# Side-chain swaps in an antibody against a bacterial acyl carrier protein

The target was a bacterial acyl carrier protein, one of a family of small proteins that hold growing acyl chains during biosynthesis. The binding site spanned short helices and their connecting loops, where acidic side chains bordered hydrophobic ones. Every structure and binding effect described here was inferred by computation, and none was observed in an experiment.

Target sequence: MSVQHEIRQFIIDNFLMGQDSDDLKDDSSFLEEGVIDSTGVLELVGFLEENYNIKVEDEELIPENLDSIKNICAYIKLKRSN

Starting antibody Fv: VH: QVQLQESGPGLVKPSETLSLTCTVSGGSVSRRNLYWGWIRQPPGKGLEWIGSIDQSGSTYYNPSLKSRVTISVDTSKNQFSLKMNSMTAADTAVYYCAREVEGGYRAFGLTLRLMAKYWGQGTLVTVSS VL: QSALTQPPSVSGAPGQRVAISCTGSSANIGAGMAVHWYQQLPRTAPKLLIYGGSLRASGVPDRFSGSQSGTSASLVITGLQPEDEADYFCQSWDVSLNAAVFGTGTKVTVL

Predicted starting complex, target first:
Amino acid sequence: MSVQHEIRQFIIDNFLMGQDSDDLKDDSSFLEEGVIDSTGVLELVGFLEENYNIKVEDEELIPENLDSIKNICAYIKLKRSN
Amino acid sequence: QVQLQESGPGLVKPSETLSLTCTVSGGSVSRRNLYWGWIRQPPGKGLEWIGSIDQSGSTYYNPSLKSRVTISVDTSKNQFSLKMNSMTAADTAVYYCAREVEGGYRAFGLTLRLMAKYWGQGTLVTVSS
Amino acid sequence: QSALTQPPSVSGAPGQRVAISCTGSSANIGAGMAVHWYQQLPRTAPKLLIYGGSLRASGVPDRFSGSQSGTSASLVITGLQPEDEADYFCQSWDVSLNAAVFGTGTKVTVL
Repeated sequence: MSVQHEIRQFIIDNFLMGQDSDDLKDDSSFLEEGVIDSTGVLELVGFLEENYNIKVEDEELIPENLDSIKNICAYIKLKRSN
Repeated sequence: QVQLQESGPGLVKPSETLSLTCTVSGGSVSRRNLYWGWIRQPPGKGLEWIGSIDQSGSTYYNPSLKSRVTISVDTSKNQFSLKMNSMTAADTAVYYCAREVEGGYRAFGLTLRLMAKYWGQGTLVTVSS
Repeated sequence: QSALTQPPSVSGAPGQRVAISCTGSSANIGAGMAVHWYQQLPRTAPKLLIYGGSLRASGVPDRFSGSQSGTSASLVITGLQPEDEADYFCQSWDVSLNAAVFGTGTKVTVL
């Protein structure tokens, strides 16, 4: 499975009650669509660190890295290439 | 796609209770992190937040209206509702329902509360006096 | 008072820049509560333009921008278009009232 598919499935299962929707596009803002609250950010970080063997630093908890499936995929790609 | 639709009477007599329902489609009223709100606008005037309810049933009300307002959610019908007692001519307004969000990213330096992205089309409620 | 203060009206010619202020207090904007901005075209529901102080909602043109500092916020429209003629409202949370508060509204007129 692609990283994009894995991230989308995690979001659907954990924050969207298992309901896949065309309204959640890869570039949809999680903040704008109310997908993730503050507890949800911690759950997401835990998932990313465990499944992709990366370390998410506190200063990296920003919308540019985490606020969409697209942003998360780009962030993981960057973290793995180093 | 999330859509909201207000329903209820367009005419209410003075001293009676207004009862409005908002039907949600393309999304669930039970989603965590969402709030379901009512906002009104008297003709030619500004917006006034009435109150909101979250998925746990916790309610937040405009202090100026709190004594006469009840907001509730019906998860089996995917709806939320507004009751407002003791209506007067000053309560004549377009009533909107809305889906509201609180942000999870306190690392932005700002606290995001009750951002309303999805709105119903609004329903005019006239209180005849 | 529970409202955020906005100028009643601003105007500009097509292509010009207009700015709309939103003035609050230490209990709302000054407490670090993010400002949201809504556009309301005639006989329509409000539409989200800016949220979280400066974030543009999806589908909103780049000519709209928001900022906030201290107890105030600003919505700026550059390259003013005829379709921007509308009412604009700011919104913030007020921690002392435990309530959402809207601005008084600004009518933008395109000359």

Residues are numbered sequentially along each chain, rather than by an antibody numbering scheme. Each candidate was compared with the parent sequence, meaning the best design up to that point.

## 1. Heavy-chain Asn33Ile and Tyr118Glu

Asn33 in CDR-H1 rested against target Asp37, while Tyr118 in CDR-H3 packed and hydrogen-bonded with target Glu33. With these swaps, predicted binding went down.

Ile33 lay along target residues Gly34 to Asp37, but Glu118 put a negative charge beside target Glu33, which also lost its salt bridge to heavy-chain Lys117. Repulsion was a plausible cause, though neither swap was tested alone.

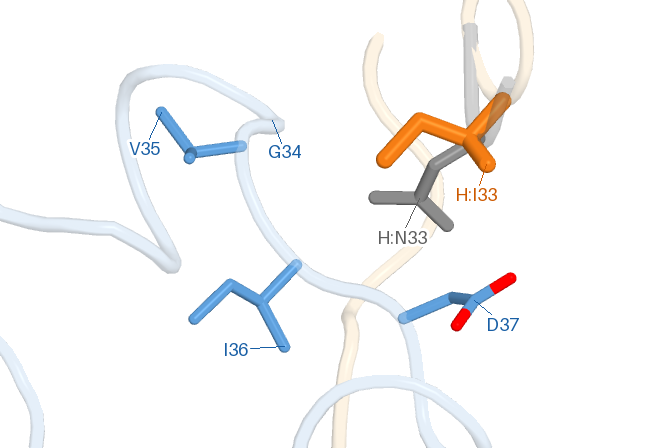
Heavy-chain Asn33Ile beside target Gly34 to Asp37, with the old side chain gray, the new one orange and target residues blue. Here and below, any dashes link polar atoms that lie close in one sampled model; the description keeps to bonds found in a majority of the models.

## 2. Light-chain Tyr51Gly

Framework residue Tyr51 hydrogen-bonded to target Ser29 and lay against Leu31 and Glu32. Under this swap, modelled affinity moved downward.

Glycine made no lasting contact, and the salt bridge between heavy-chain Lys117 and target Glu33 disappeared. New heavy-chain contacts apparently could not make up for the missing ring.

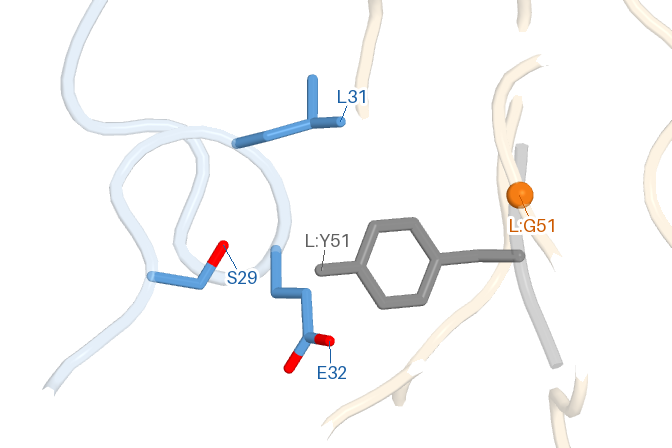
Light-chain Tyr51Gly near target Ser29, Leu31 and Glu32.

## 3. Heavy-chain Tyr105Phe

Tyr105 in CDR-H3 sat against target Leu31 and Val41. The predicted result of removing its hydroxyl was a gain in binding, and this candidate became the parent sequence.

Phenylalanine kept those contacts and also reached target Leu66 and Asp67. In this pose, a ring without a polar tip may have settled more easily among the hydrophobic side chains.

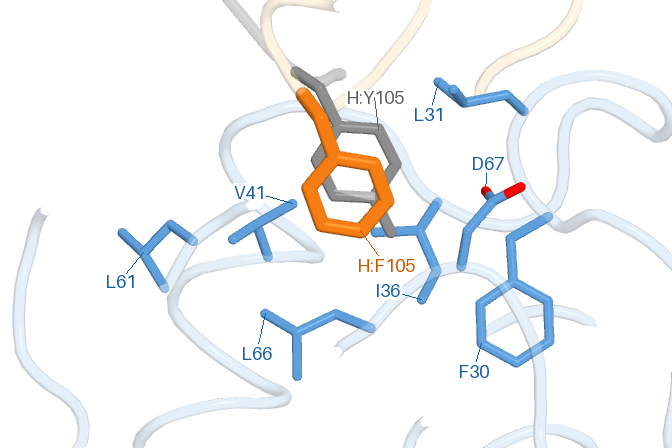
Heavy-chain Tyr105Phe among target residues including Leu31, Val41, Leu66 and Asp67.

## 4. Heavy-chain Ser30Met

Ser30 in CDR-H1 touched target Met17. With methionine there, binding was expected to be comparable, so the parent sequence stood.

The longer side chain met the same partner, and heavy-chain Asn33 gained a hydrogen bond to the backbone of target Ile36. Neither seemed to add much.

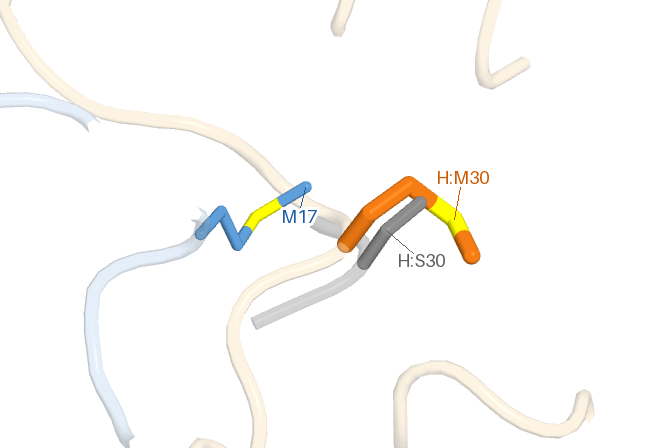
Heavy-chain Ser30Met beside target Met17.

## 5. Heavy-chain Leu34Phe and Arg99Gln

Leu34 in CDR-H1 packed against target Gly34. Arg99 in CDR-H3 held target Glu33 through a salt bridge and a hydrogen bond to its backbone. These swaps probably left the antibody binding far less tightly.

No reliable bound structure emerged. The lost positive charge or the bulkier ring could have been responsible.

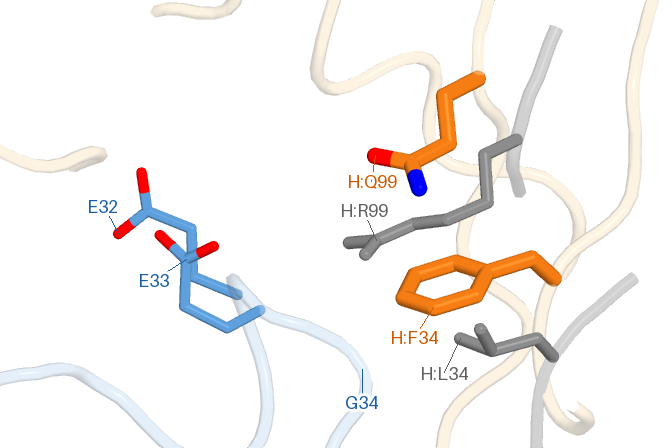
Heavy-chain Leu34Phe and Arg99Gln near target Glu32, Glu33 and Gly34.

## 6. Light-chain Ala31Gly

Ala31 in CDR-L1 had no regular partner on the target. In the model, the glycine variant bound essentially no differently, and the swap was not kept.

Glycine made no stable contact either, as suited a position outside the interface.

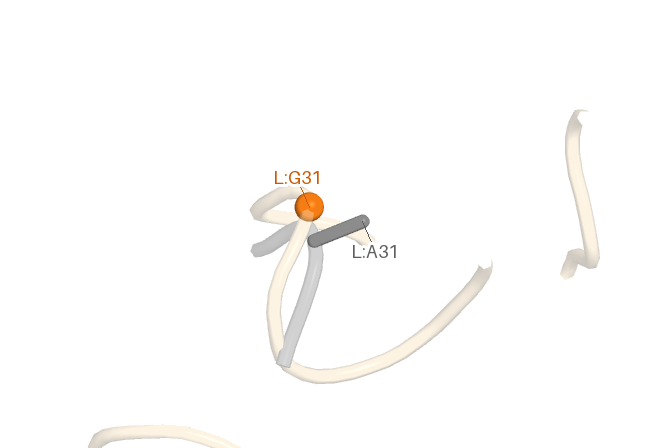
Light-chain Ala31Gly, with no target residue close enough to be drawn.

## 7. Heavy-chain Asn33His and Leu34Asn

Asn33 hydrogen-bonded to the backbone of target Val35 and touched Asp37, while Leu34 rested on target Gly34. Predicted binding fell with this pair.

His33 hydrogen-bonded to target Asp37, and Asn34 to the backbone of target Gly34. However, heavy-chain Arg31 lost its bonds to the target backbone at Glu33 and Gly34, and heavy-chain Arg99 lost its salt bridge. The new bonds apparently came at the expense of more useful ones.

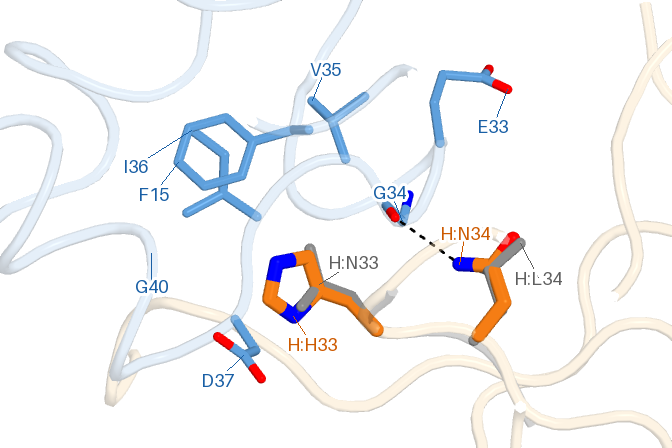
Heavy-chain Asn33His and Leu34Asn along target Glu33 to Asp37.

## 8. Heavy-chain Gly104Ser and Arg106Asp

In CDR-H3, Gly104 only grazed target Leu31, Asp37 and Ser38, and Arg106 had no consistent contact. Under these swaps, computed affinity moved upward, and both entered the parent sequence.

Each new residue merely brushed the target near Ser38, so their own contacts did not explain the gain. The loop may have repositioned, since heavy-chain Ala107 replaced Phe105 against target Val41. Heavy-chain Arg99 also gained a bond to the backbone of target Glu32.

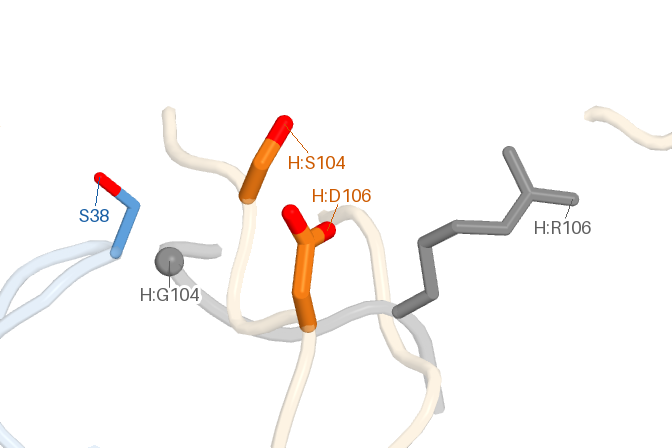
Heavy-chain Gly104Ser and Arg106Asp near target Ser38, with the old binder laid onto the new pose.

## 9. Heavy-chain Arg31Tyr, Arg32Asp and Phe108Gly

In CDR-H1, Arg31 bonded to the target backbone at Glu33 and Gly34, and Arg32 skimmed Gly34. Phe108 in CDR-H3 covered a target patch formed by Leu31, Val41, Leu61, Ile62, Pro63 and Leu66. The predicted result was a large loss in binding.

Tyr31 lay against target Leu16, while Asp32 and Gly108 held no contact. Uncovering the hydrophobic patch was probably costly, but the swaps also removed positive charge facing an acidic target.

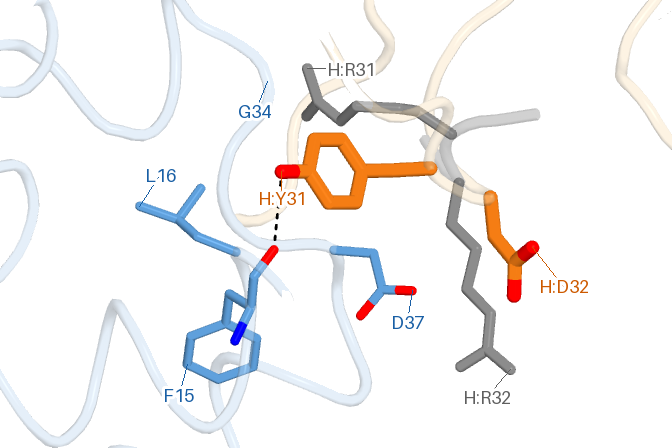
Heavy-chain Arg31Tyr and Arg32Asp near target Phe15, Leu16, Gly34 and Asp37, with the old binder laid onto the new pose.

## 10. Heavy-chain Phe105Tyr and Lys117Arg, light-chain Leu55Arg

Phe105 now touched target Leu31, Ile36 and Asp37. Lys117 in CDR-H3 formed a salt bridge with target Glu32, and Leu55 in CDR-L2 just reached target Leu31. Binding was expected to be better with these swaps, and all were carried forward.

Light-chain Arg55 packed against target Pro63 and formed a new salt bridge with Glu64, while heavy-chain Arg117 preserved the bridge to Glu32. The restored Tyr105 hydrogen-bonded to the backbone of target Ile36, so its hydroxyl now had a partner it had lacked at the start. Any of these could have contributed.

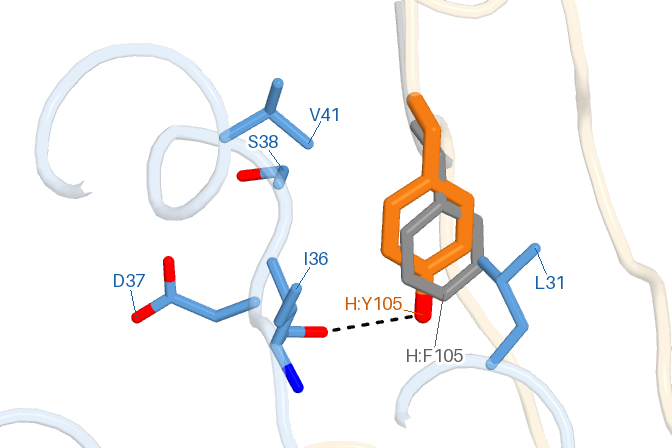
Heavy-chain Phe105Tyr near target Leu31, Ile36, Asp37, Ser38 and Val41.

## 11. Heavy-chain Arg31Tyr

Arg31 lay against target Leu16 and bonded to the backbone of target Glu33 and Gly34. Made on its own, this swap probably left the antibody binding less tightly.

Tyrosine packed against target Leu16, Glu33, Gly34 and Val35 but lost the hydrogen bonds. Broader packing seemed a poor substitute for a charged group that could donate hydrogen bonds to backbone carbonyls.

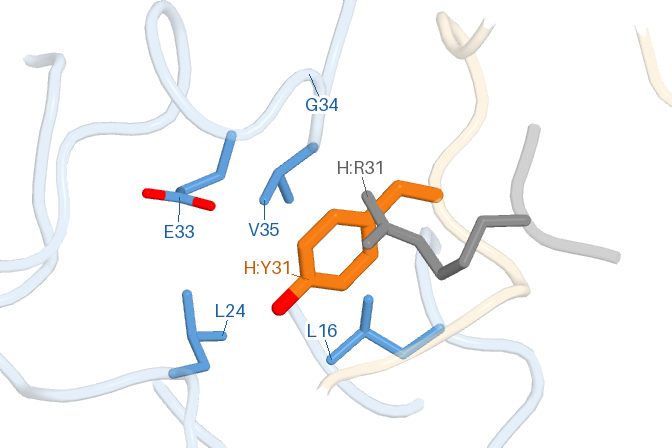
Heavy-chain Arg31Tyr near target Leu16, Glu33, Gly34 and Val35.

## 12. Heavy-chain Val101Glu

Val101 in CDR-H3 sat against target Gly34. The glutamate variant was modelled to bind far worse.

The complex could not be placed with confidence. A likely reason was that a snug nonpolar contact had given way to a carboxylate near target Glu32 and Glu33.

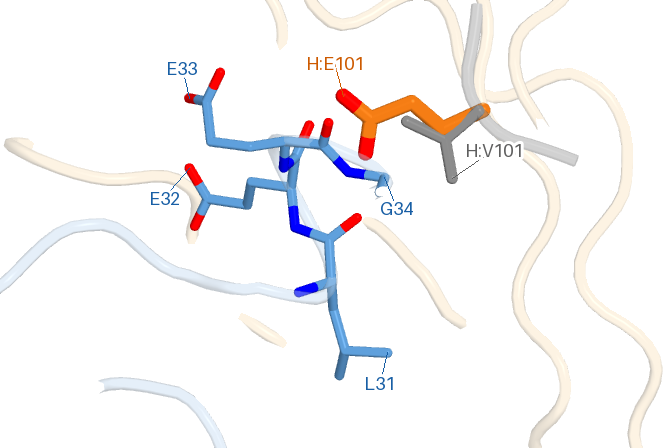
Heavy-chain Val101Glu near target Leu31 to Gly34, with the variant laid onto the earlier design's pose.

## 13. Heavy-chain Tyr105Lys and Tyr118Trp

Tyr105 packed against target Leu31 and Ile36 and bonded to the latter's backbone. Tyr118 packed and hydrogen-bonded with target Glu33. Predicted binding dropped with these swaps.

Trp118 retained both kinds of contact, whereas Lys105 found no lasting partner. That pointed to the lost ring at heavy-chain position 105 as the likelier cause, which new salt bridges elsewhere did not offset.

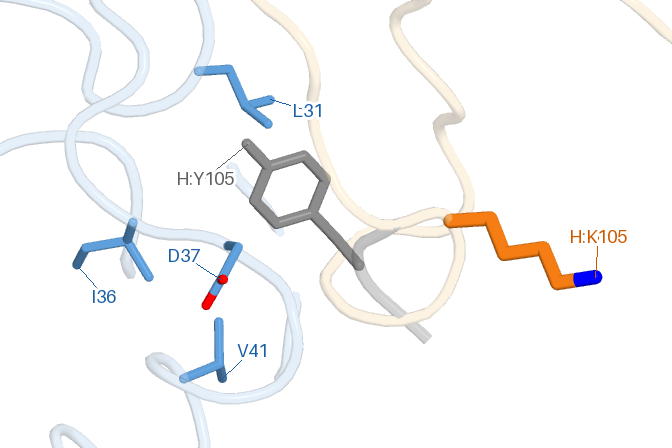
Heavy-chain Tyr105Lys near target Leu31, Ile36, Asp37 and Val41.

## 14. Heavy-chain Gly26Tyr and Leu110Trp, light-chain Tyr51Lys

Gly26 in CDR-H1 grazed target Asp23, and Leu110 in CDR-H3 touched target Leu31. Light-chain Tyr51 rested on target Leu31 and Glu32. Under these swaps, computed affinity moved sharply downward.

There was no trustworthy pose to inspect. Crowding by the new rings and loss of the light-chain tyrosine were both possible causes.

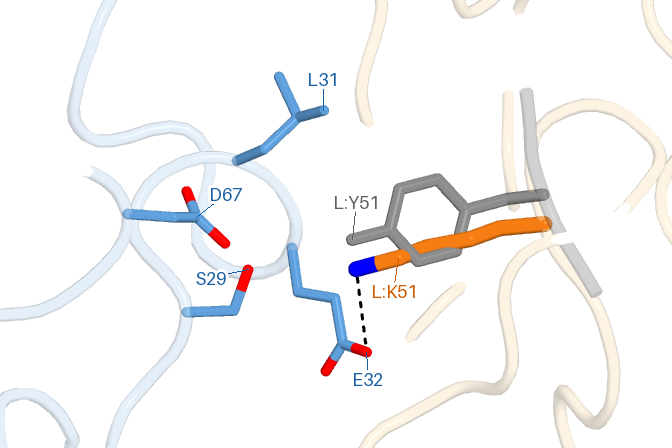
Light-chain Tyr51Lys near target Ser29, Leu31, Glu32 and Asp67.

## 15. Heavy-chain Phe108Val, light-chain Tyr51Asn and Ala57Arg

Phe108 covered the target's hydrophobic patch, Tyr51 lay against target Leu31 and Glu32, and Ala57 in CDR-L2 brushed Glu32. The predicted result was a large loss relative to the parent sequence.

Val108 no longer held the patch and Asn51 scarcely reached target Glu32, although Arg57 packed against it. Heavy-chain Tyr105 also let go of target Ile36. Removing both aromatic rings probably undermined the packing around target Leu31.

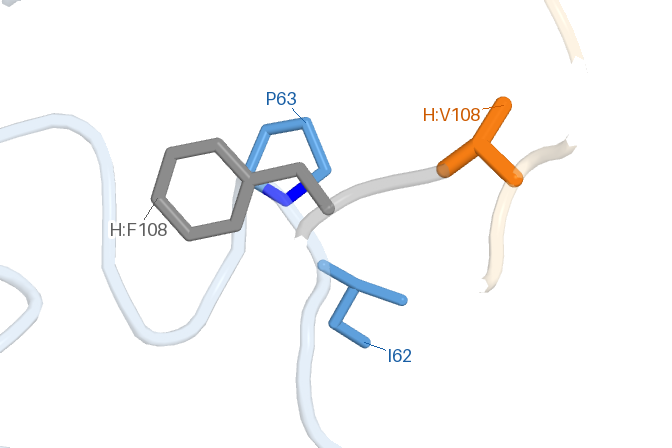
Heavy-chain Phe108Val near target Ile62 and Pro63, with the old binder laid onto the new pose.

## 16. Heavy-chain Arg99Gly and Tyr105Leu, light-chain Ser58Lys

Arg99 formed a salt bridge with target Glu33, Tyr105 engaged target Leu31 and Ile36, and Ser58 in CDR-L2 hydrogen-bonded to target Glu32. With these swaps, binding was expected to be far poorer.

Gly99 lost contact, and Leu105 kept the packing without the hydrogen bond. Lys58 retained a backbone bond to target Glu32 and gained a salt bridge to Asp27. As in candidate 5, losing heavy-chain Arg99 was a suspect, but it was never changed alone.

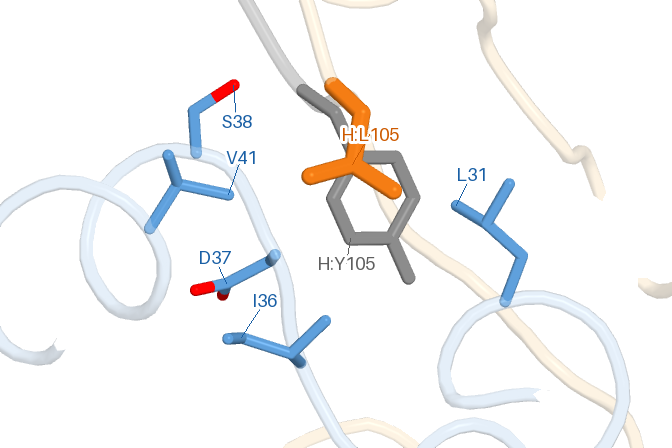
Heavy-chain Tyr105Leu near target Leu31, Ile36, Asp37, Ser38 and Val41.

## 17. Light-chain Arg56Gly

Arg56 in CDR-L2 made only glancing contact with target Glu32. The swap probably left the antibody binding about as tightly, and it was not kept.

Glycine made the same marginal contact. Without a salt bridge, this arginine apparently contributed little.

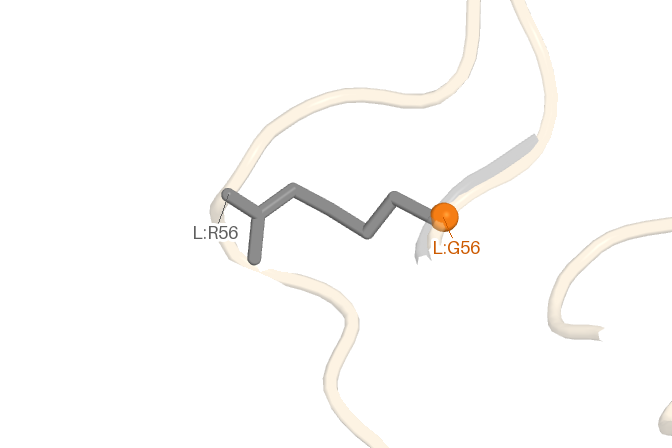
Light-chain Arg56Gly, with no target residue close enough to be drawn.

## The resulting design

Candidate 10 was the best overall, with a confidently modelled interface and far better predicted binding than the starting antibody. It carried heavy-chain Gly104Ser, Arg106Asp and Lys117Arg and light-chain Leu55Arg, with heavy-chain position 105 back at tyrosine.

Final sequence: VH: QVQLQESGPGLVKPSETLSLTCTVSGGSVSRRNLYWGWIRQPPGKGLEWIGSIDQSGSTYYNPSLKSRVTISVDTSKNQFSLKMNSMTAADTAVYYCAREVEGSYDAFGLTLRLMARYWGQGTLVTVSS VL: QSALTQPPSVSGAPGQRVAISCTGSSANIGAGMAVHWYQQLPRTAPKLLIYGGSRRASGVPDRFSGSQSGTSASLVITGLQPEDEADYFCQSWDVSLNAAVFGTGTKVTVL

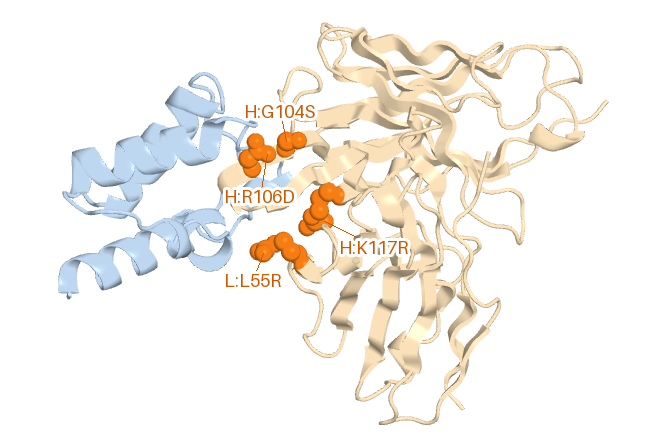
The final complex, with the target pale blue, the binder pale orange and side chains that differ from the start as orange spheres.

## What this target wants from a binder

The predictions favored aromatic cover over the hydrophobic surface around target Leu31: phenylalanine at heavy-chain 108, tyrosine or phenylalanine at heavy-chain 105 depending on the pose, and tyrosine at light-chain 51. They also favored positive side chains with definite partners. Heavy-chain Arg99 and Arg117 and light-chain Arg55 paired with target Glu33, Glu32 and Glu64, respectively, although none was tested in isolation.

Along the target backbone from Glu33 to Ile36, the preferred designs kept hydrogen bonds from heavy-chain Arg31 and Asn33, with the small nonpolar heavy-chain Val101 against target Gly34. The predictions argued against putting carboxylates near target Glu32 and Glu33, shrinking the aromatic side chains, or trading backbone hydrogen bonds for extra packing. Single swaps at heavy-chain 30 and light-chain 31 and 56 made little predicted difference.